# Mutating a nanobody against a DUF2922 protein

The surface in question belongs to a DUF2922 domain-containing protein from Liquorilactobacillus. It spans a helical face, strand residues and adjoining loops, and the binder covering it is a 122-residue nanobody.

Target (possibly one domain of the protein): MKQLDLVFAGQTGQIKHHLRLNYINNSLDKETVLKAMQDITELGIFIDKKGEKLYDRPLSAQYVDKQETPIITA

Starting nanobody: QVQLQESGGGSVQAGGSLTLSCAASGYTSDIYITGWFRQAPGKENEGVAAINTGDGIRTYADSVKGRFTISRDNAKDTVYLRMNSLKPEDTAIYYCASIEIVLEPLRTYKYWGQGTQVTVSS

A model of the two together, with the target as the first chain:
Amino acid sequence: MKQLDLVFAGQTGQIKHHLRLNYINNSLDKETVLKAMQDITELGIFIDKKGEKLYDRPLSAQYVDKQETPIITA
Amino acid sequence: QVQLQESGGGSVQAGGSLTLSCAASGYTSDIYITGWFRQAPGKENEGVAAINTGDGIRTYADSVKGRFTISRDNAKDTVYLRMNSLKPEDTAIYYCASIEIVLEPLRTYKYWGQGTQVTVSS
């Protein structure tokens, strides 16, 4: 399963926050991804304990190929 | 078009409990971020709680932490805010808000509810 991993700076700029989405199409252009990230920052409802935004500024976006290798199965 | 409908507001004595619901209809995606904010008379909007379906992270304002719980029922596209140990300062209009993320093509849509009144008397 592939994920789209969106990375944001928090409002203070010191901590990075990830928003991960299940996505299987690798043909997204930069402008489309950036617009989506900007919309997320503009909503502004995600706050830390000091009342500051978690998703304040887009930093990066990348595809992540996630695979689970089981050690124990029930 | 997605519509958000809040319910569960009302009047309660201090120390009481209420559960707010934010029912959504019309999502075309399984991916959305929903939260609550509130506006008391004469104050600015305050973010209260949020839940992100993508990474499962829940966040709370310090003023409600330990008293309020946000949760989600995926089967009904409904987000709940359980409010315990209510105080008069929790009196406000509570709004839910959501951002829907549609992956193909990638688009985001922002939605707001109309608000529900919560009144806590001493």

Every structure and binding effect described here is computed, not measured. Numbering runs sequentially along each chain, without an antibody scheme. Mutations always belong to the nanobody, whose binding loops are CDR1, CDR2 and CDR3. Each design is built on, and compared with, the best so far: the incumbent. The starting nanobody has no reliable modelled placement on the target.

## Design 1

What do p.Ile33Phe in CDR1, with p.Ile99Gln and p.Thr108Ile in CDR3, do?

Prediction: Binding is improved, and this design becomes the incumbent. A defined interface appears. Phe33 rests against target Leu19 and Phe46, and Ile108 against target Ala36, Asp39 and Ile40. Gln99 hydrogen-bonds to the backbone of target Asp39 and Ile40 while contacting Ile40 and Leu43. Greasy side chains plus an amide plausibly suit this largely hydrophobic surface, though no mutation can be credited alone.

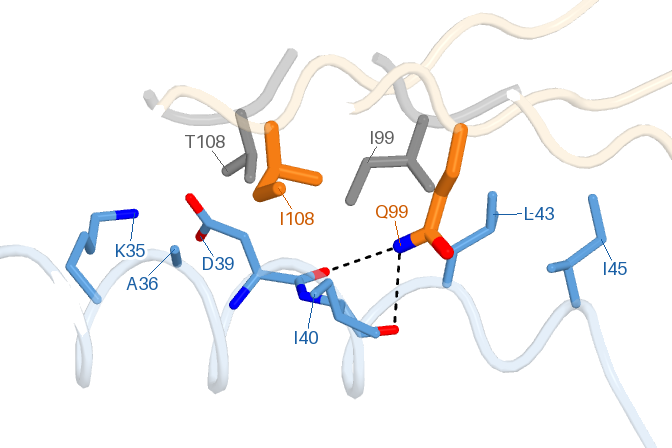
Mutations p.Ile99Gln and p.Thr108Ile near target Ala36, Asp39, Ile40 and Leu43, with old side chains gray, new ones orange and target residues blue. Only one of the repeated predictions is pictured each time, with dashes for its possible hydrogen bonds; the text goes by what most predictions agree on, which may be fewer bonds.

## Design 2

What follows from p.Ile31Thr and p.Thr34Gly (CDR1), p.Asn52Lys (CDR2) and p.Ala97Asn (CDR3)?

Prediction: The set is deleterious. In the incumbent, Asn52 meets target Phe46 and Ala97 meets target Leu43, while Ile31 and Thr34 only graze the target. The mutant has no dependable placement, perhaps because it brings charge and polarity to hydrophobic partners.

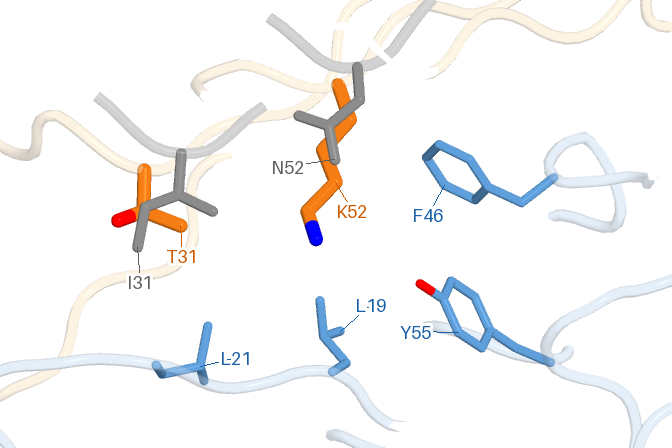
Mutations p.Asn52Lys and p.Ile31Thr with target Leu19, Leu21 and Phe46.

## Design 3

How do p.Ile31Phe (CDR1), p.Ile51Gly (CDR2) and p.Glu104Gly (CDR3) fare?

Prediction: Binding is sharply reduced, and the placement becomes uncertain. Glycine cannot reproduce the side-chain hydrogen bond from Glu104 to target Tyr23. Ile31 and Ile51 only brush target Leu21 and Phe46, respectively, but two new glycines may also loosen the loops.

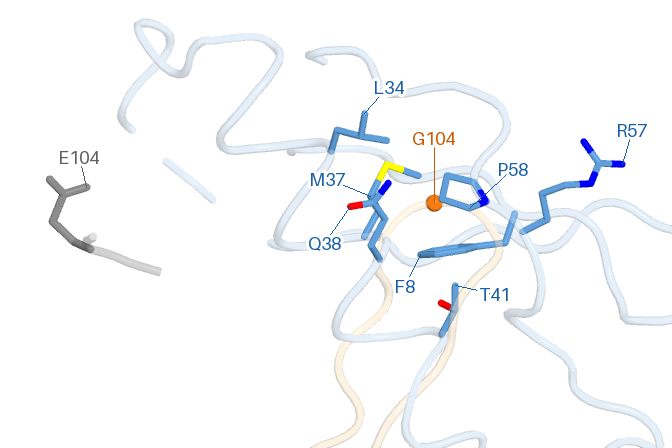
Mutation p.Glu104Gly, overlaid on the earlier pose, with target Leu34, Met37, Gln38 and Thr41.

## Design 4

What about p.Ile57Ala in CDR2, with p.Ser98Lys, p.Leu103Arg and p.Glu104Leu in CDR3?

Prediction: They greatly diminish binding, leaving no convincing complex. The incumbent's Leu103 lies against target Leu21 and Tyr23, and its backbone, like Glu104, hydrogen-bonds to Tyr23. Ser98 skims target Leu43 and Ile45, and Ile57 skims Phe46. Two positive charges may be ill suited to such nonpolar surroundings.

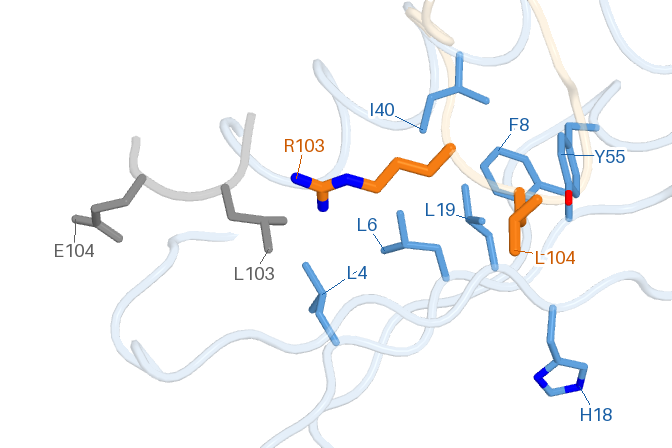
Mutations p.Leu103Arg and p.Glu104Leu, overlaid on the earlier pose, with target Leu4, Leu6, Phe8 and Leu19.

## Design 5

What is the effect of p.Gly35Asn (CDR1), p.Thr59Asn (CDR2) and p.Ile108Trp (CDR3)?

Prediction: The combination is strongly deleterious, with no trustworthy placement. Thr59 normally contacts target Ile47 and hydrogen-bonds to its backbone, which asparagine may not manage. Tryptophan could crowd the helix where Ile108 sits, as could asparagine where Gly35 grazes target Ile45.

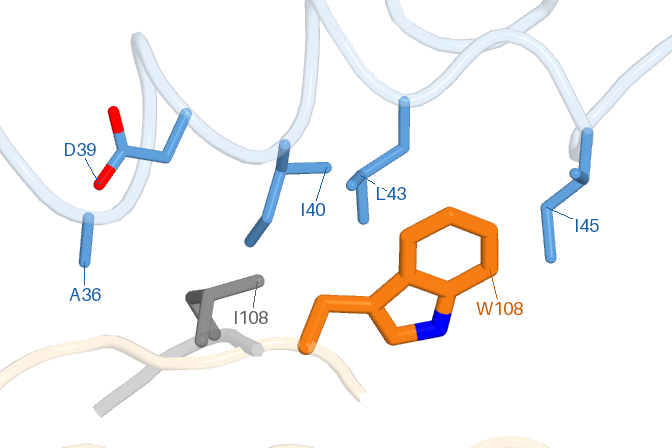
Mutation p.Ile108Trp with target Ala36, Asp39 and Ile40.

## Design 6

How does CDR3 respond to p.Ser98Ile, p.Leu103Phe and p.Glu104Trp?

Prediction: Binding is much reduced. The hydrogen bonds from positions 103 and 104 to target Tyr23 can no longer be assigned, since the whole placement is in doubt. These positions and 98 now fare poorly with both charged and bulky hydrophobic combinations, suggesting that greasiness alone is insufficient.

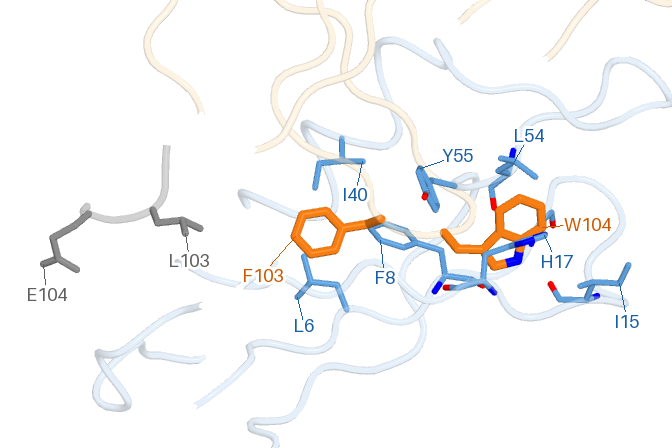
Mutations p.Leu103Phe and p.Glu104Trp, overlaid on the earlier pose, with target Leu6, Phe8, Ile15 and His17.

## Design 7

What happens with p.Ile101Trp, p.Leu103Ile and p.Ile108Tyr, all in CDR3?

Prediction: Together they diminish binding severely, and no clear complex emerges. Ile101 and Leu103 share target Leu21 in the incumbent, while Ile108 lies on the helix. Two large rings and a shifted branch point may spoil the fit of these aliphatic contacts.

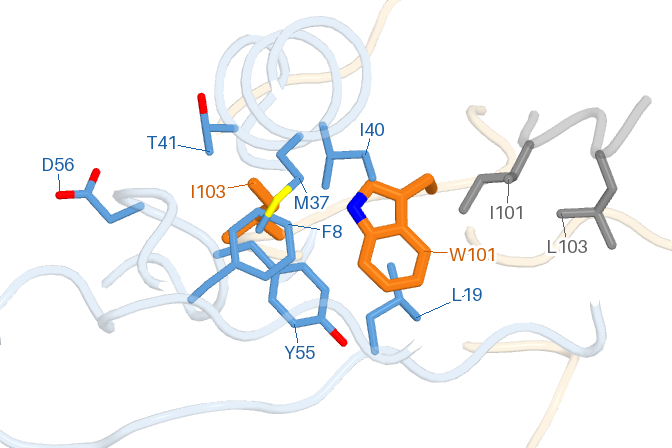
Mutations p.Leu103Ile and p.Ile101Trp, overlaid on the earlier pose, with target Phe8, Leu19, Met37 and Ile40.

## Design 8

What do p.Phe33Tyr, p.Thr34Ser and p.Gly35Asn do in CDR1?

Prediction: They are highly deleterious, and the placement is unresolved. Tyrosine adds a hydroxyl where Phe33 meets target Leu19 and Phe46, which offer no polar side-chain partner. Positions 34 and 35 lightly touch target Ile45. Asn35 also appears in design 5, making it another suspect.

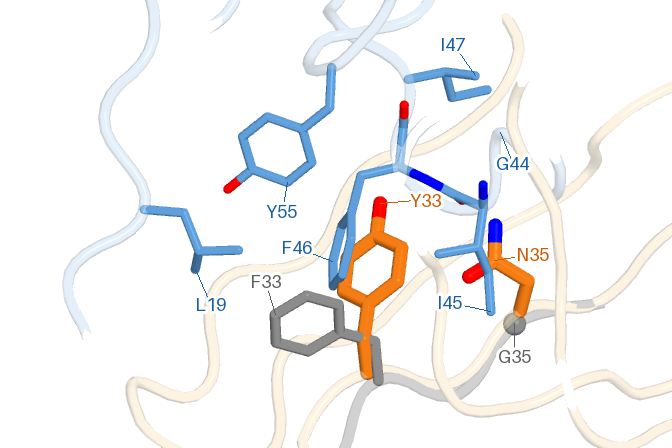
Mutations p.Phe33Tyr and p.Gly35Asn, overlaid on the earlier pose, with target Leu19, Ile45 and Phe46.

## Design 9

How do p.Gly54Gln and p.Ile57Thr (CDR2) and p.Lys110Thr (CDR3) fare?

Prediction: The trio boosts binding and is carried forward. Gln54 lightly reaches target Arg20, Leu21 and Asn22, where glycine has no steady contact. Thr57 brushes target Phe46 as isoleucine does. Thr110 keeps the contact with target Leu43 but gives up lysine's salt bridge to Glu42, and Gln99 loses its hydrogen bond to target Ile40. These contacts do not readily explain the gain.

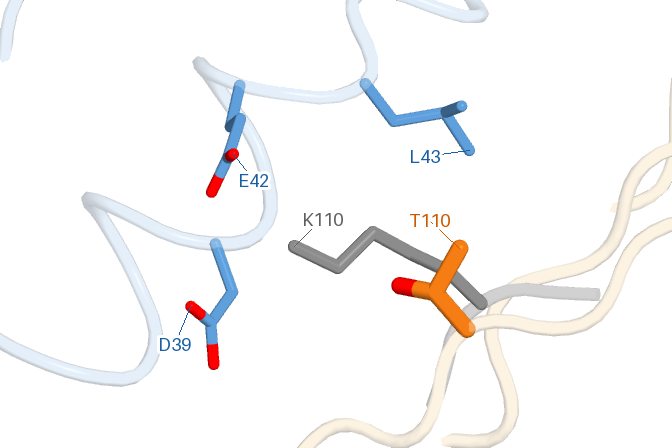
Mutation p.Lys110Thr with target Asp39, Glu42 and Leu43.

## Design 10

What follows from p.Phe33Val and p.Gly35Val (CDR1) and p.Ala50Tyr (CDR2)?

Prediction: Binding is greatly reduced, without a credible placement. The incumbent's Phe33 spans target Leu19, Ile40 and Phe46, a reach valine probably lacks. Ala50 sits against target Ile45 and Phe46, and Gly35 just reaches Ile45, so enlarging them may cause crowding.

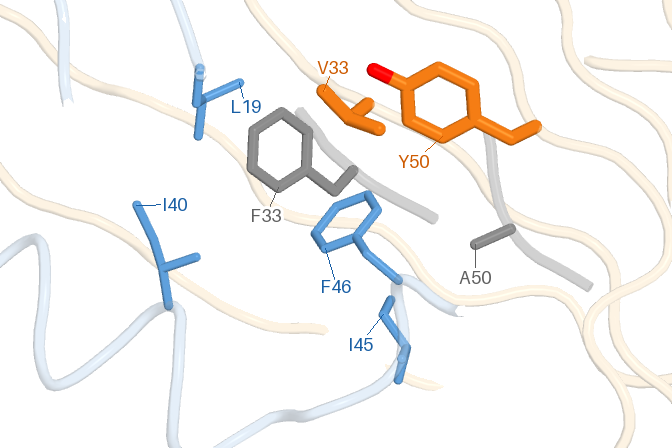
Mutations p.Phe33Val and p.Ala50Tyr with target Leu19, Ile40, Ile45 and Phe46.

## Design 11

What about p.Ile51Tyr in CDR2, with p.Ile101Arg, p.Leu106Met and p.Ile108Leu in CDR3?

Prediction: The four are strongly deleterious, and the interface becomes undefined. Arginine brings charge to where Ile101 meets target Leu21. Leu106 contacts target Leu28, Val33 and Ala36, and Ile108 contacts Ala36 and Asp39, so even conservative swaps could disturb the fit. Tyrosine enlarges a residue that only skims target Phe46.

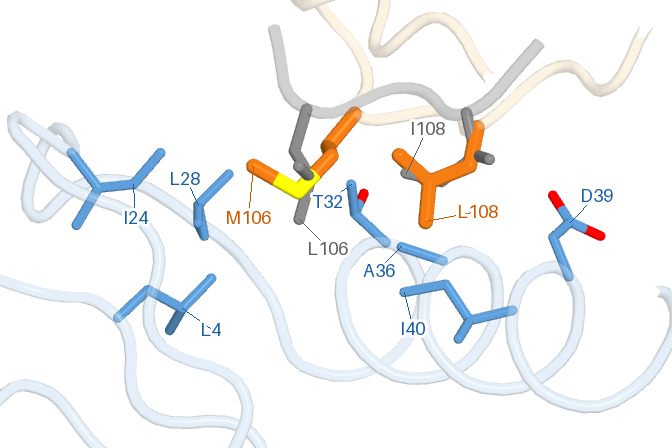
Mutations p.Leu106Met and p.Ile108Leu, overlaid on the earlier pose, with target Leu28, Thr32, Ala36 and Asp39.

## Design 12

What is the effect of p.Gln54Gly (CDR2) with p.Gln99Leu and p.Ile108Thr (CDR3)?

Prediction: Binding is far weaker, and the placement is unreliable. Leucine cannot make the hydrogen bond from Gln99 to the backbone of target Asp39. Threonine offers the helix less hydrophobic surface than Ile108, and glycine removes the side chain reaching toward target Arg20 through Asn22.

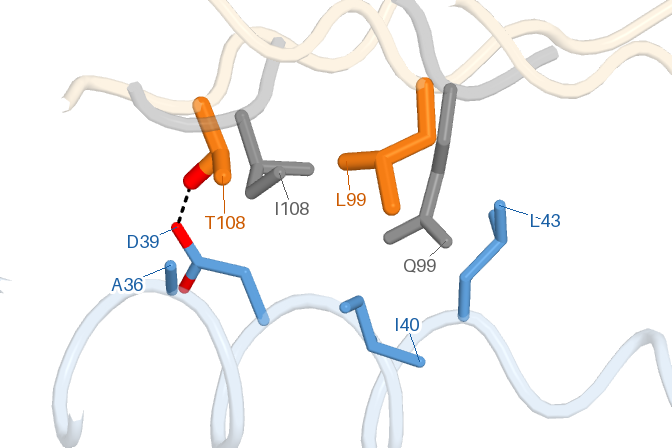
Mutations p.Ile108Thr and p.Gln99Leu with target Ala36, Asp39, Ile40 and Leu43.

## Design 13

What happens with p.Phe33Ile (CDR1), p.Gln54Gly (CDR2) and p.Ile108Thr (CDR3)?

Prediction: These returns to the starting residues diminish binding greatly. The ring against target Leu19, Ile40 and Phe46 is gone, and Gln99, though retained, does not secure a placement. Gly54 and Thr108 are shared with design 12, so either may contribute to both losses.

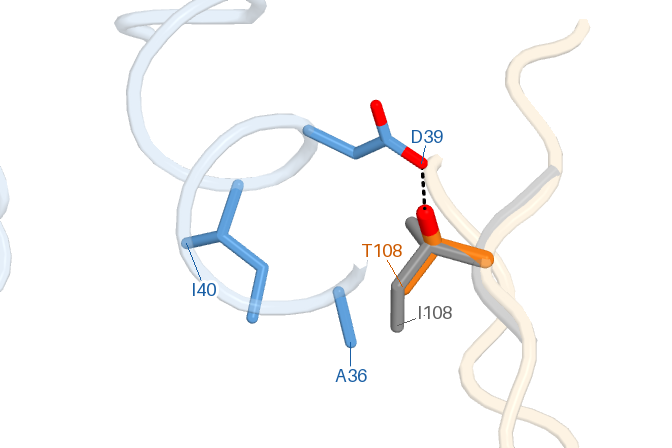
Mutation p.Ile108Thr with target Ala36, Asp39 and Ile40.

## Design 14

How do p.Thr34Ala (CDR1), p.Asn52Phe and p.Arg58Thr (CDR2), and p.Pro105Asn (CDR3) fare?

Prediction: Binding is greatly improved, giving a new incumbent. Phe52 keeps asparagine's contact with target Phe46 and adds Leu19. Asn105 newly brushes target Leu28 and Thr32, Ala34 still grazes Ile45, and position 58 remains without a steady partner. A second ring on the hydrophobic patch is a plausible cause, consistent with the poor showing of the Lys52 design, but it is not tested alone.

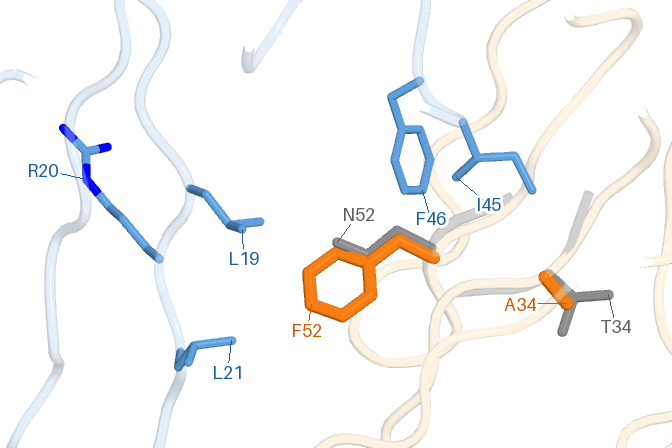
Mutations p.Asn52Phe and p.Thr34Ala with target Leu19, Leu21, Ile45 and Phe46.

## Design 15

What do p.Ile31Thr in CDR1, with p.Thr53Ser and p.Gly56Asp in CDR2, do?

Prediction: The set is essentially neutral, so the incumbent stays. None of these positions touches the target consistently, before or after. Elsewhere, Leu106 gains a contact with target Leu4, without evident benefit.

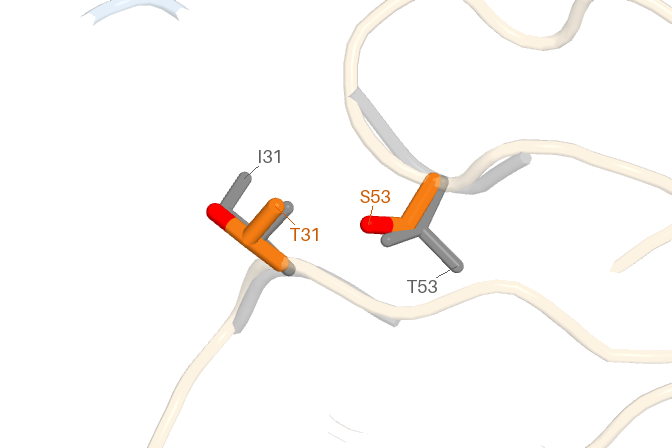
Mutations p.Ile31Thr and p.Thr53Ser, with no target residue near enough to draw.

## Design 16

What follows from p.Thr28Ile in CDR1, with p.Thr53Ser and p.Gly56Asp in CDR2?

Prediction: The combination is beneficial and is kept. Old and new residues alike lack steady target contacts, so the interface offers no explanation. Comparison with design 15 points to gaining Ile28, retaining Ile31, or both.

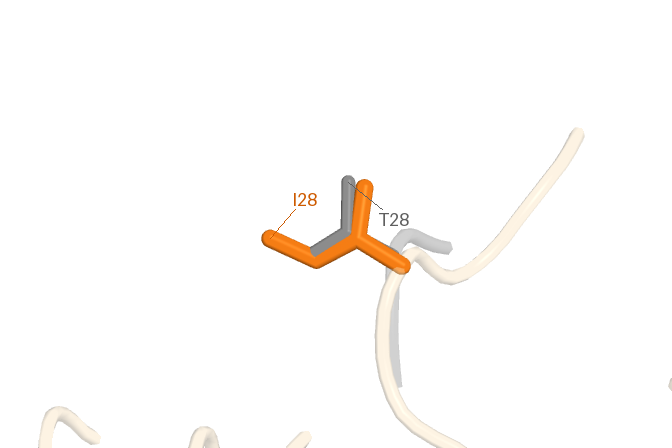
Mutation p.Thr28Ile, with no target residue near enough to draw.

## The resulting nanobody

Design 16 is the best overall, combining its mutations with those of designs 1, 9 and 14. Its predicted binding far exceeds that of the start, and its interface is modelled with confidence.

Final sequence: QVQLQESGGGSVQAGGSLTLSCAASGYISDIYFAGWFRQAPGKENEGVAAIFSQDDTTTYADSVKGRFTISRDNAKDTVYLRMNSLKPEDTAIYYCASQEIVLENLRIYTYWGQGTQVTVSS

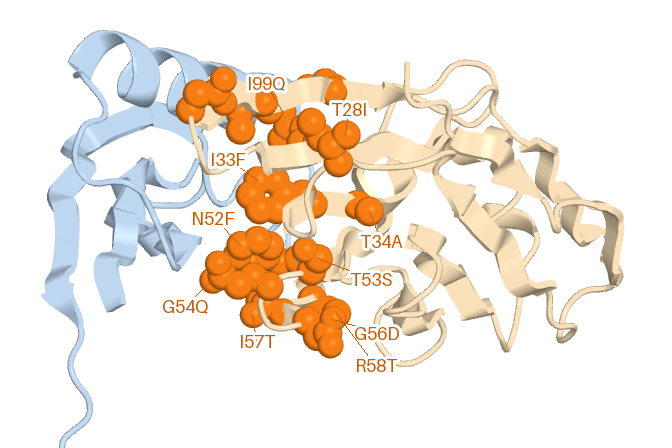
The final complex, with the target pale blue, the nanobody pale orange and side chains differing from the start as orange spheres.

## What this target wants

The predictions favor aromatic Phe33 and Phe52 over target Leu19 and Phe46, with small Ala50 against Ile45 and Phe46. In CDR3 they favor aliphatic side chains: Ile101 and Leu103 on target Leu21, Leu106 among Leu4, Leu28, Val33 and Ala36, and Ile108 on Ala36 and Asp39. Framework Phe37 and Trp112 join Thr110 around target Leu43.

The modelled hydrogen bonds address the target's backbone. Neutral polar Gln54 reaches Arg20 and Asn22, Thr59 reaches Ile47, and Gln99 reaches Asp39, while framework Asp62 pairs backbone to backbone with target Lys49.

The predictions disfavor designs with positive charge at nanobody positions 52, 98, 101 or 103, added bulk at 35 or 50, or replacements for Phe33 or Ile108. Because mutations always come in groups, these preferences remain inferences about each individual position.